A methionine sits on a helix of the DUF6985 domain-containing protein from Nostocaceae, with a valine, a tyrosine and an isoleucine nearby and several charged residues in the surrounding loops. This protein was the target for an 85-residue minibinder.

Target sequence: MMESPRSYYDAEFGQIILEDNYWTLAQCAVLGDRRVRICVDFEQGQIGELSSLQREAIRQALALSPDVLHVTAPLVLQNYDVYRDMIGDESMPVLPNPIQVWDQVTFSYIYVEYDLDIATFKLIAGCDWDPEHGLEVRFRNGVADDADQIGETGR

Starting binder: SEEEEFSEEEIREILEDPETAEEFIRLYYLRRRAKGLSVPPRRERRRMLYRLLRRRSGEVSEEDYEEFLEFAQRFIRMRRRRKRR

All structures and binding outcomes described here were computed, not measured. Each variant was built on the best design so far, called the template, and compared with it. Swaps always refer to the binder.

Swapping Leu30 to Ala, Arg42 to Glu and Arg43 to Ser seemed to enhance predicted affinity greatly. The starting binder had no reliable placement, but now Ala30, on its second helix, rested against target Tyr83 and Ile87. On the third helix, Glu42 hydrogen-bonded to target His133 while lying near the like-charged Glu132, and Ser43 made no lasting contact. The smaller alanine may have let the helix approach, though no swap was tested alone. This variant became the template.

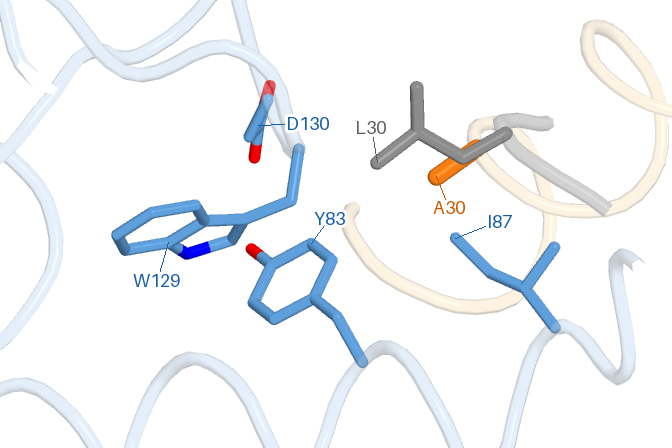
Leu30 to Ala beside target Tyr83 and Ile87, with the old side chain gray, the new one orange and target residues blue. The close-ups each come from a single predicted structure, whose polar contacts are dashed; some don't hold up in repeat predictions, and the text doesn't count them.

Leu27 to Phe, Ala34 to Gln and Phe71 to His together were computed to be strongly negative for binding. Leu27 had lain against target Val82 and Tyr83, Phe71 on the fourth helix against Met86, and Ala34 had grazed Ile87 and Asp89. The variant could not be placed reliably, perhaps because this hydrophobic fit was disturbed.

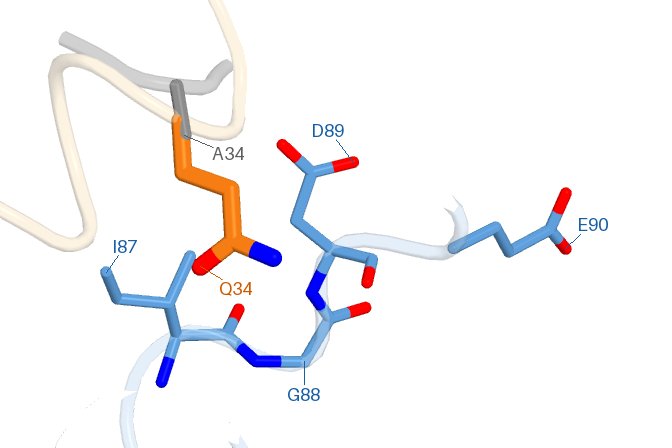
Ala34 to Gln, overlaid on the template's pose near target Ile87 and Asp89.

With Ala34 to Thr alone, predicted affinity fell sharply, and no convincing complex remained. Since the alanine only brushed target Ile87 and Asp89, lost contacts explain little. Branched threonine may have crowded this edge or suited the second helix poorly.

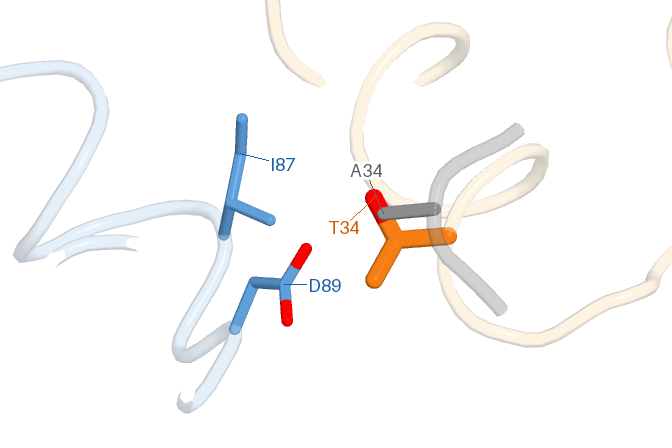
Ala34 to Thr, overlaid on the template's pose beside target Ile87 and Asp89.

According to the model, Phe6 to Tyr with Glu42 to Arg likely enhanced binding. Restoring the original arginine replaced a like-charge pairing with a salt bridge and packing against target Glu132. That was the plausible cause, as loop position 6 made no steady contact with either side chain. Elsewhere, binder Leu27 reached target Met86, while binder Arg31 lost a hydrogen bond to that residue's backbone. Both swaps entered the template.

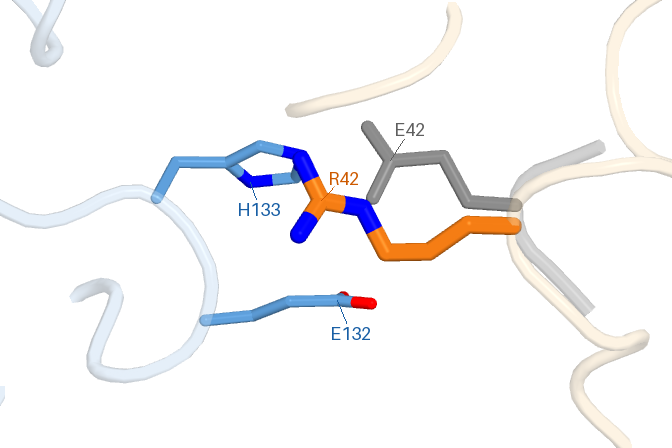
Glu42 to Arg beside target Glu132 and His133.

The binder bearing Arg33 to Val, Ala34 to Lys and Met78 to Lys was predicted to stick far worse than the template. Arg33 had formed a salt bridge with target Glu132, and Met78 on the fourth helix had covered Val82 and Met86. Removing that bridge, putting charge on a hydrophobic patch or enlarging position 34 could each explain why no dependable pose emerged.

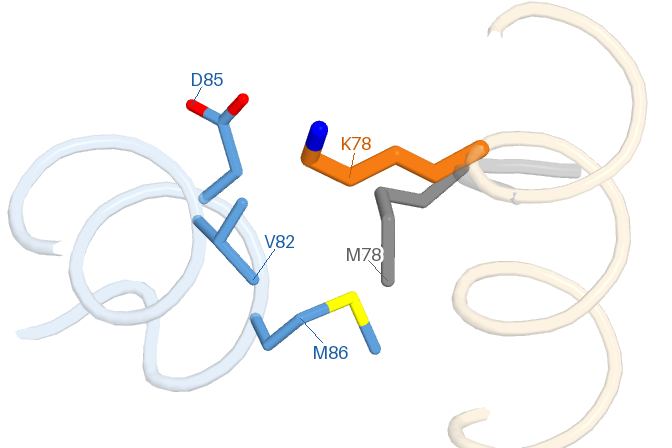
Met78 to Lys, overlaid on the template's pose near target Val82, Asp85 and Met86.

For Glu22 to Asp, the model expected binding to rise. Neither side chain at this second-helix position touched the target steadily, so the contacts do not explain the gain. Asp22 was carried forward.

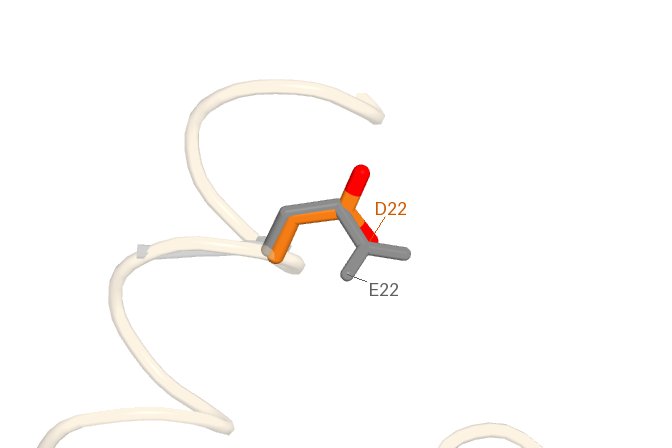
Glu22 to Asp, with no target residue near enough to draw.

Arg42 to His seemed to diminish predicted affinity. Arginine had held target Glu132 through a salt bridge, packing and a hydrogen bond to its backbone, whereas histidine only skimmed Glu132 and His133. A shorter, mostly neutral side chain probably lacked the reach and charge for this acidic loop.

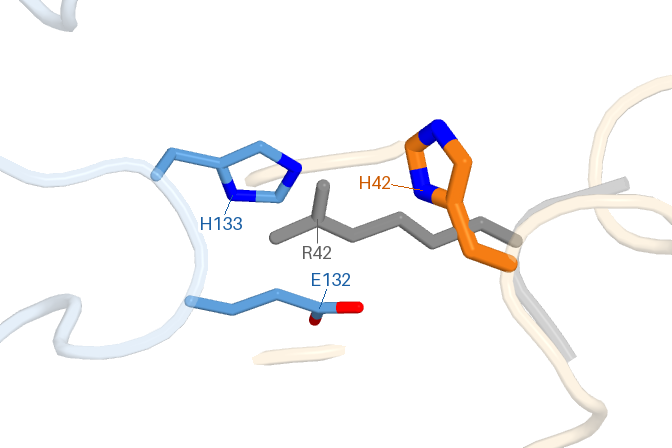
Arg42 to His beside target Glu132 and His133.

The computed outcome of Arg26 to Thr with Arg45 to Lys was strongly negative. Arg26, on the second helix, had stretched across target His133, Gln149 and Glu152, forming a salt bridge with the last; threonine reached only Tyr83 and His133. Lys45, on the third helix, kept the bridge to target Glu132, so suspicion falls more on position 26. Binder Leu27 and Arg42 also lost some packing.

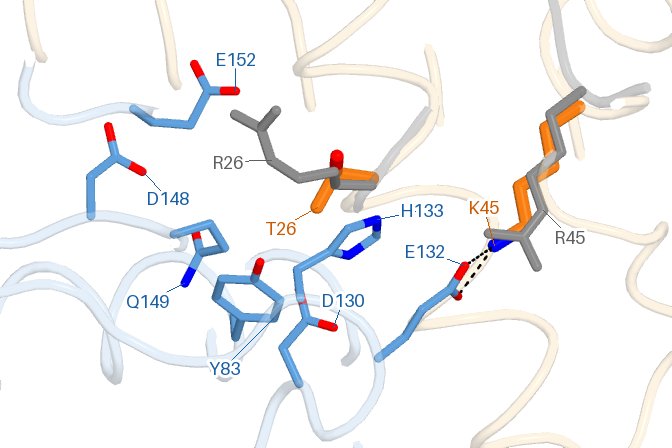
Arg26 to Thr and Arg45 to Lys near target Tyr83, Glu132, His133, Gln149 and Glu152.

For the Arg31 to Val variant, modelled affinity fell steeply. Valine kept the contact with target Ile87 and added Met86, but neighboring binder Ala30 lost its hold on Ile87. Branching close to the backbone may have unseated the second helix.

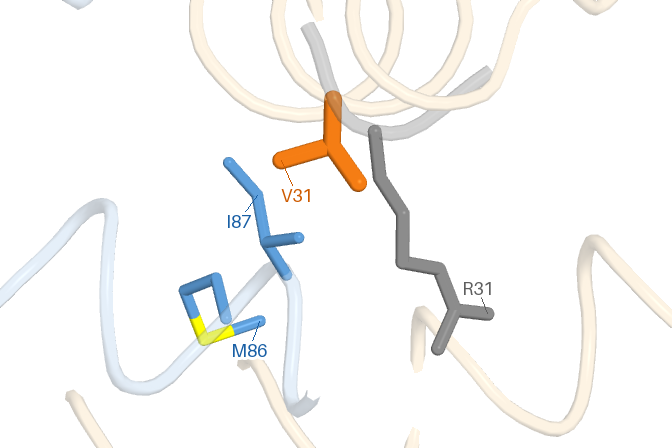
Arg31 to Val beside target Met86 and Ile87.

By the model's account, Leu27 to Phe, Arg33 to Glu and Phe71 to Ile likely weakened binding greatly. No credible pose survived. The charge reversal would turn attraction to target Glu132 into repulsion, while the other swaps reshaped two side chains resting on target Met86; their shares cannot be separated.

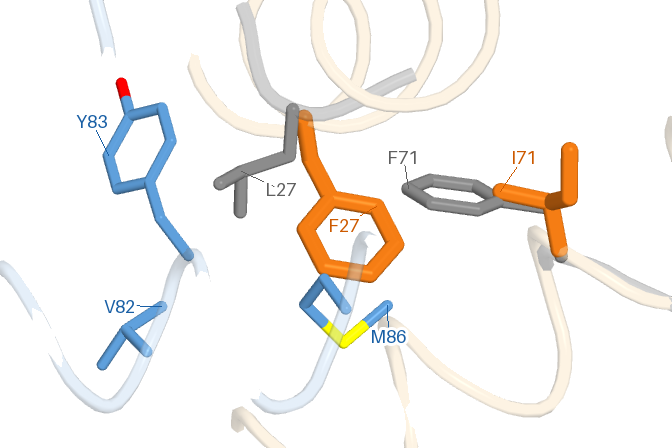
Leu27 to Phe and Phe71 to Ile, overlaid on the template's pose near target Val82, Tyr83 and Met86.

A binder carrying Glu19 to Asp, Ala34 to Glu and Arg45 to Lys was expected to hold the target far less well. Yet Asp19 and Lys45 preserved the salt bridges to target Arg155 and Glu132, and Glu34 leaned on Ile87 and hydrogen-bonded to Ser91. These contacts do not explain the loss, although replacing Ala34 had again accompanied a poor result.

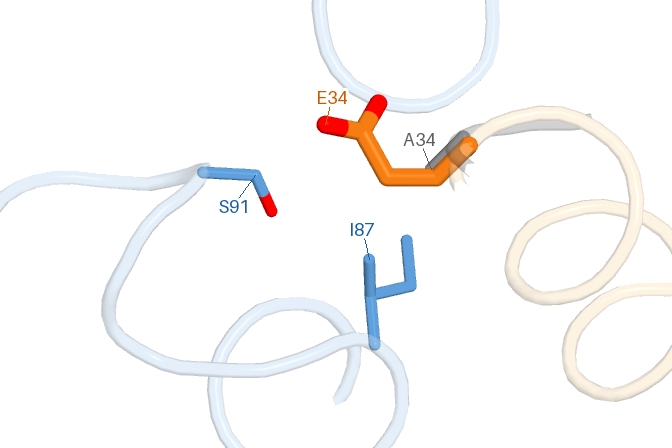
Ala34 to Glu beside target Ile87 and Ser91.

For Glu19 to Lys, Arg45 to Glu and Arg81 to Pro, the model expected binding to drop sharply. Their respective salt bridges to target Arg155, Glu132 and Asp85 vanished, though Glu45 hydrogen-bonded to His133. Binder Arg33 and Arg42 also lost their bridges to Glu132, with Arg33 turning to target Asp130. Broken charge pairing was a likely cause, and proline may also have strained the fourth helix.

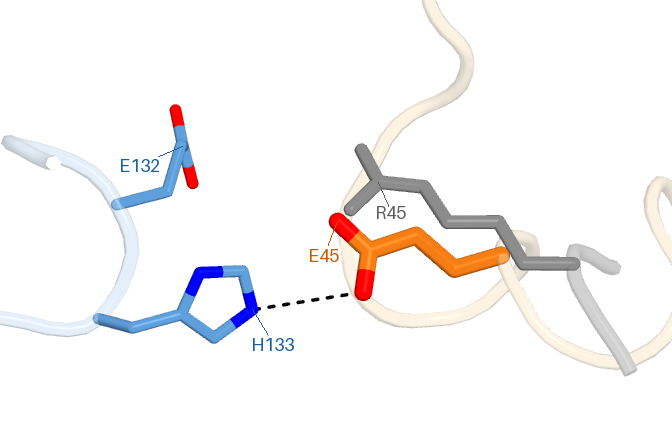
Arg45 to Glu beside target Glu132 and His133.

Arg31 to Ser seemed to leave predicted affinity intact, and the template stayed as it was. Serine still touched target Ile87 and, unlike valine, preserved binder Ala30's contact there. This position apparently needed neither arginine's length nor its charge.

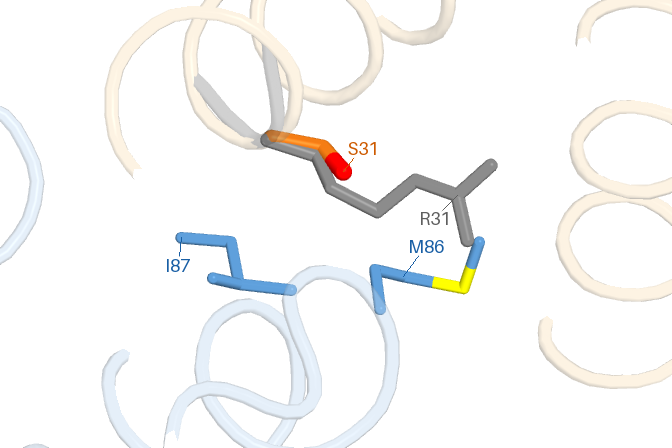
Arg31 to Ser beside target Met86 and Ile87.

Ala30 to Ile with Arg31 to Tyr was computed to be very unfavorable for binding. The old residues had both met target Ile87, with Ala30 also against Tyr83, but the variant found no settled position. Added bulk probably held the helix away, which would fit the starting design's behavior with Leu30.

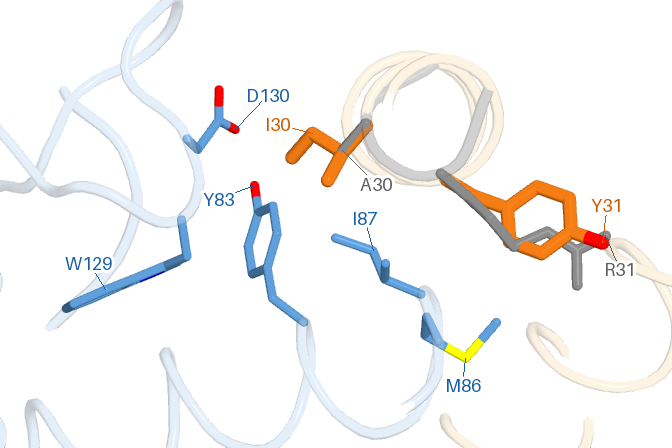
Ala30 to Ile and Arg31 to Tyr, overlaid on the template's pose near target Tyr83, Met86 and Ile87.

With Lys35 to Arg, predicted affinity stayed about level. The swap conserved charge at a second-helix position that made no lasting target contact either way, and it was not kept.

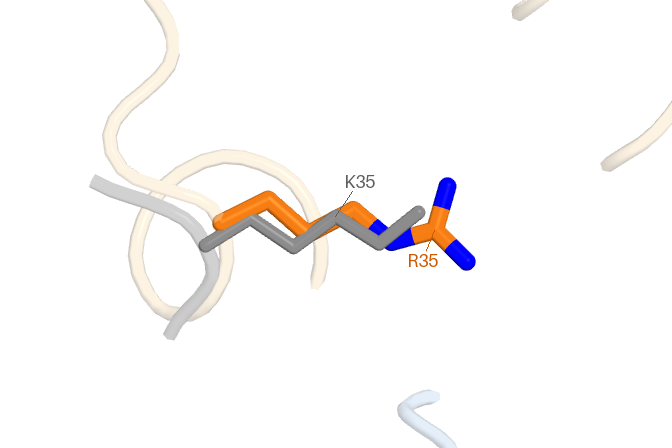
Lys35 to Arg, with no target residue near enough to draw.

The model suggested that Leu27 to Phe with Phe71 to Trp likely diminished binding greatly. Both enlarged side chains that had met at target Met86, and the binder could no longer be docked with confidence. Overcrowding is a reasonable inference, though neither swap was tried alone.

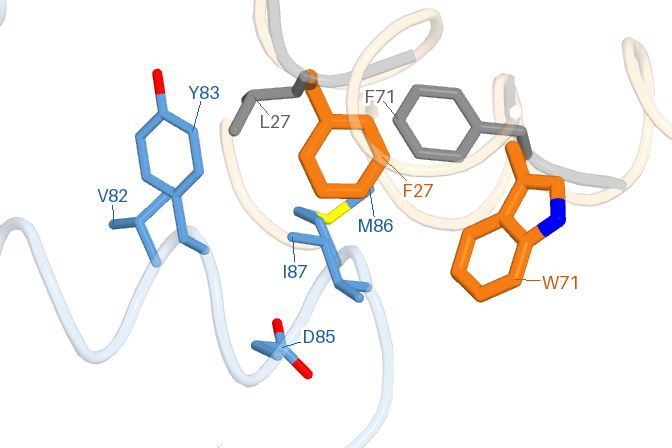
Leu27 to Phe and Phe71 to Trp, overlaid on the template's pose near target Val82, Tyr83 and Met86.

The binder bearing Arg74 to Trp and Arg81 to Lys was predicted to stick far worse than the template, with no trustworthy pose. On the fourth helix, Arg74 had lain along target Met86 and hydrogen-bonded to the backbone of Asp85, whose side chain paired with binder Arg81. Lysine retains that charge, making bulky tryptophan the likelier, though unproven, cause.

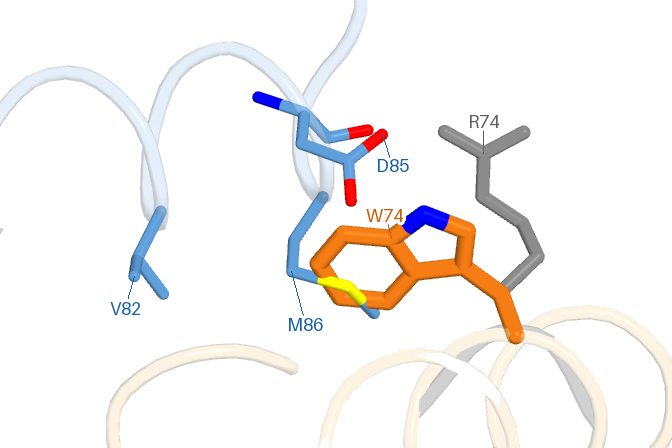
Arg74 to Trp, overlaid on the template's pose near target Val82, Asp85 and Met86.

The best design overall was the template obtained with Glu22 to Asp. It also carried Phe6 to Tyr, Leu30 to Ala and Arg43 to Ser, with position 42 back at arginine. It was predicted to bind far better than the start, through a confidently modelled interface.

Final binder: SEEEEYSEEEIREILEDPETADEFIRLYYARRRAKGLSVPPRSERRRMLYRLLRRRSGEVSEEDYEEFLEFAQRFIRMRRRRKRR

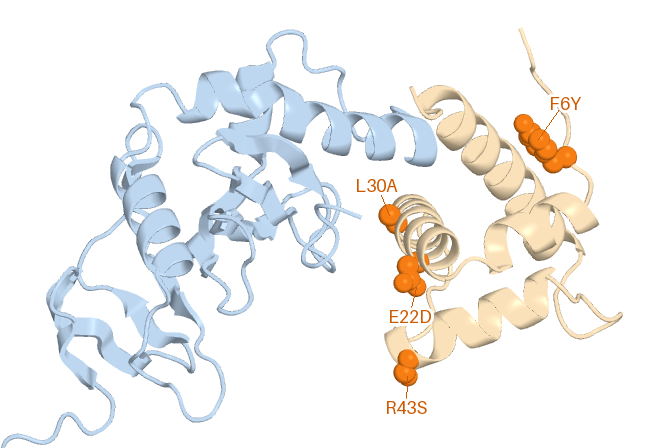
The final complex, with the target pale blue, the binder pale orange and side chains that differ from the start as orange spheres.

The predictions favored a close hydrophobic fit around target Val82, Tyr83, Met86 and Ile87, supplied by binder Leu27, Phe71 and Met78, with small alanines at positions 30 and 34. Around that patch they favored complementary charges: binder Arg33, Arg42 and Arg45 at target Glu132, Arg26 at Glu152, Arg81 at Asp85 and Glu19 at Arg155, with binder Arg74 bonding to the Asp85 backbone. Binder position 31 accepted arginine or serine but not valine. The changes to avoid, many of them judged only in combination, were extra bulk at binder positions 27, 30, 34, 71 and 74, charge on the hydrophobic patch, and removal or reversal of the paired charges.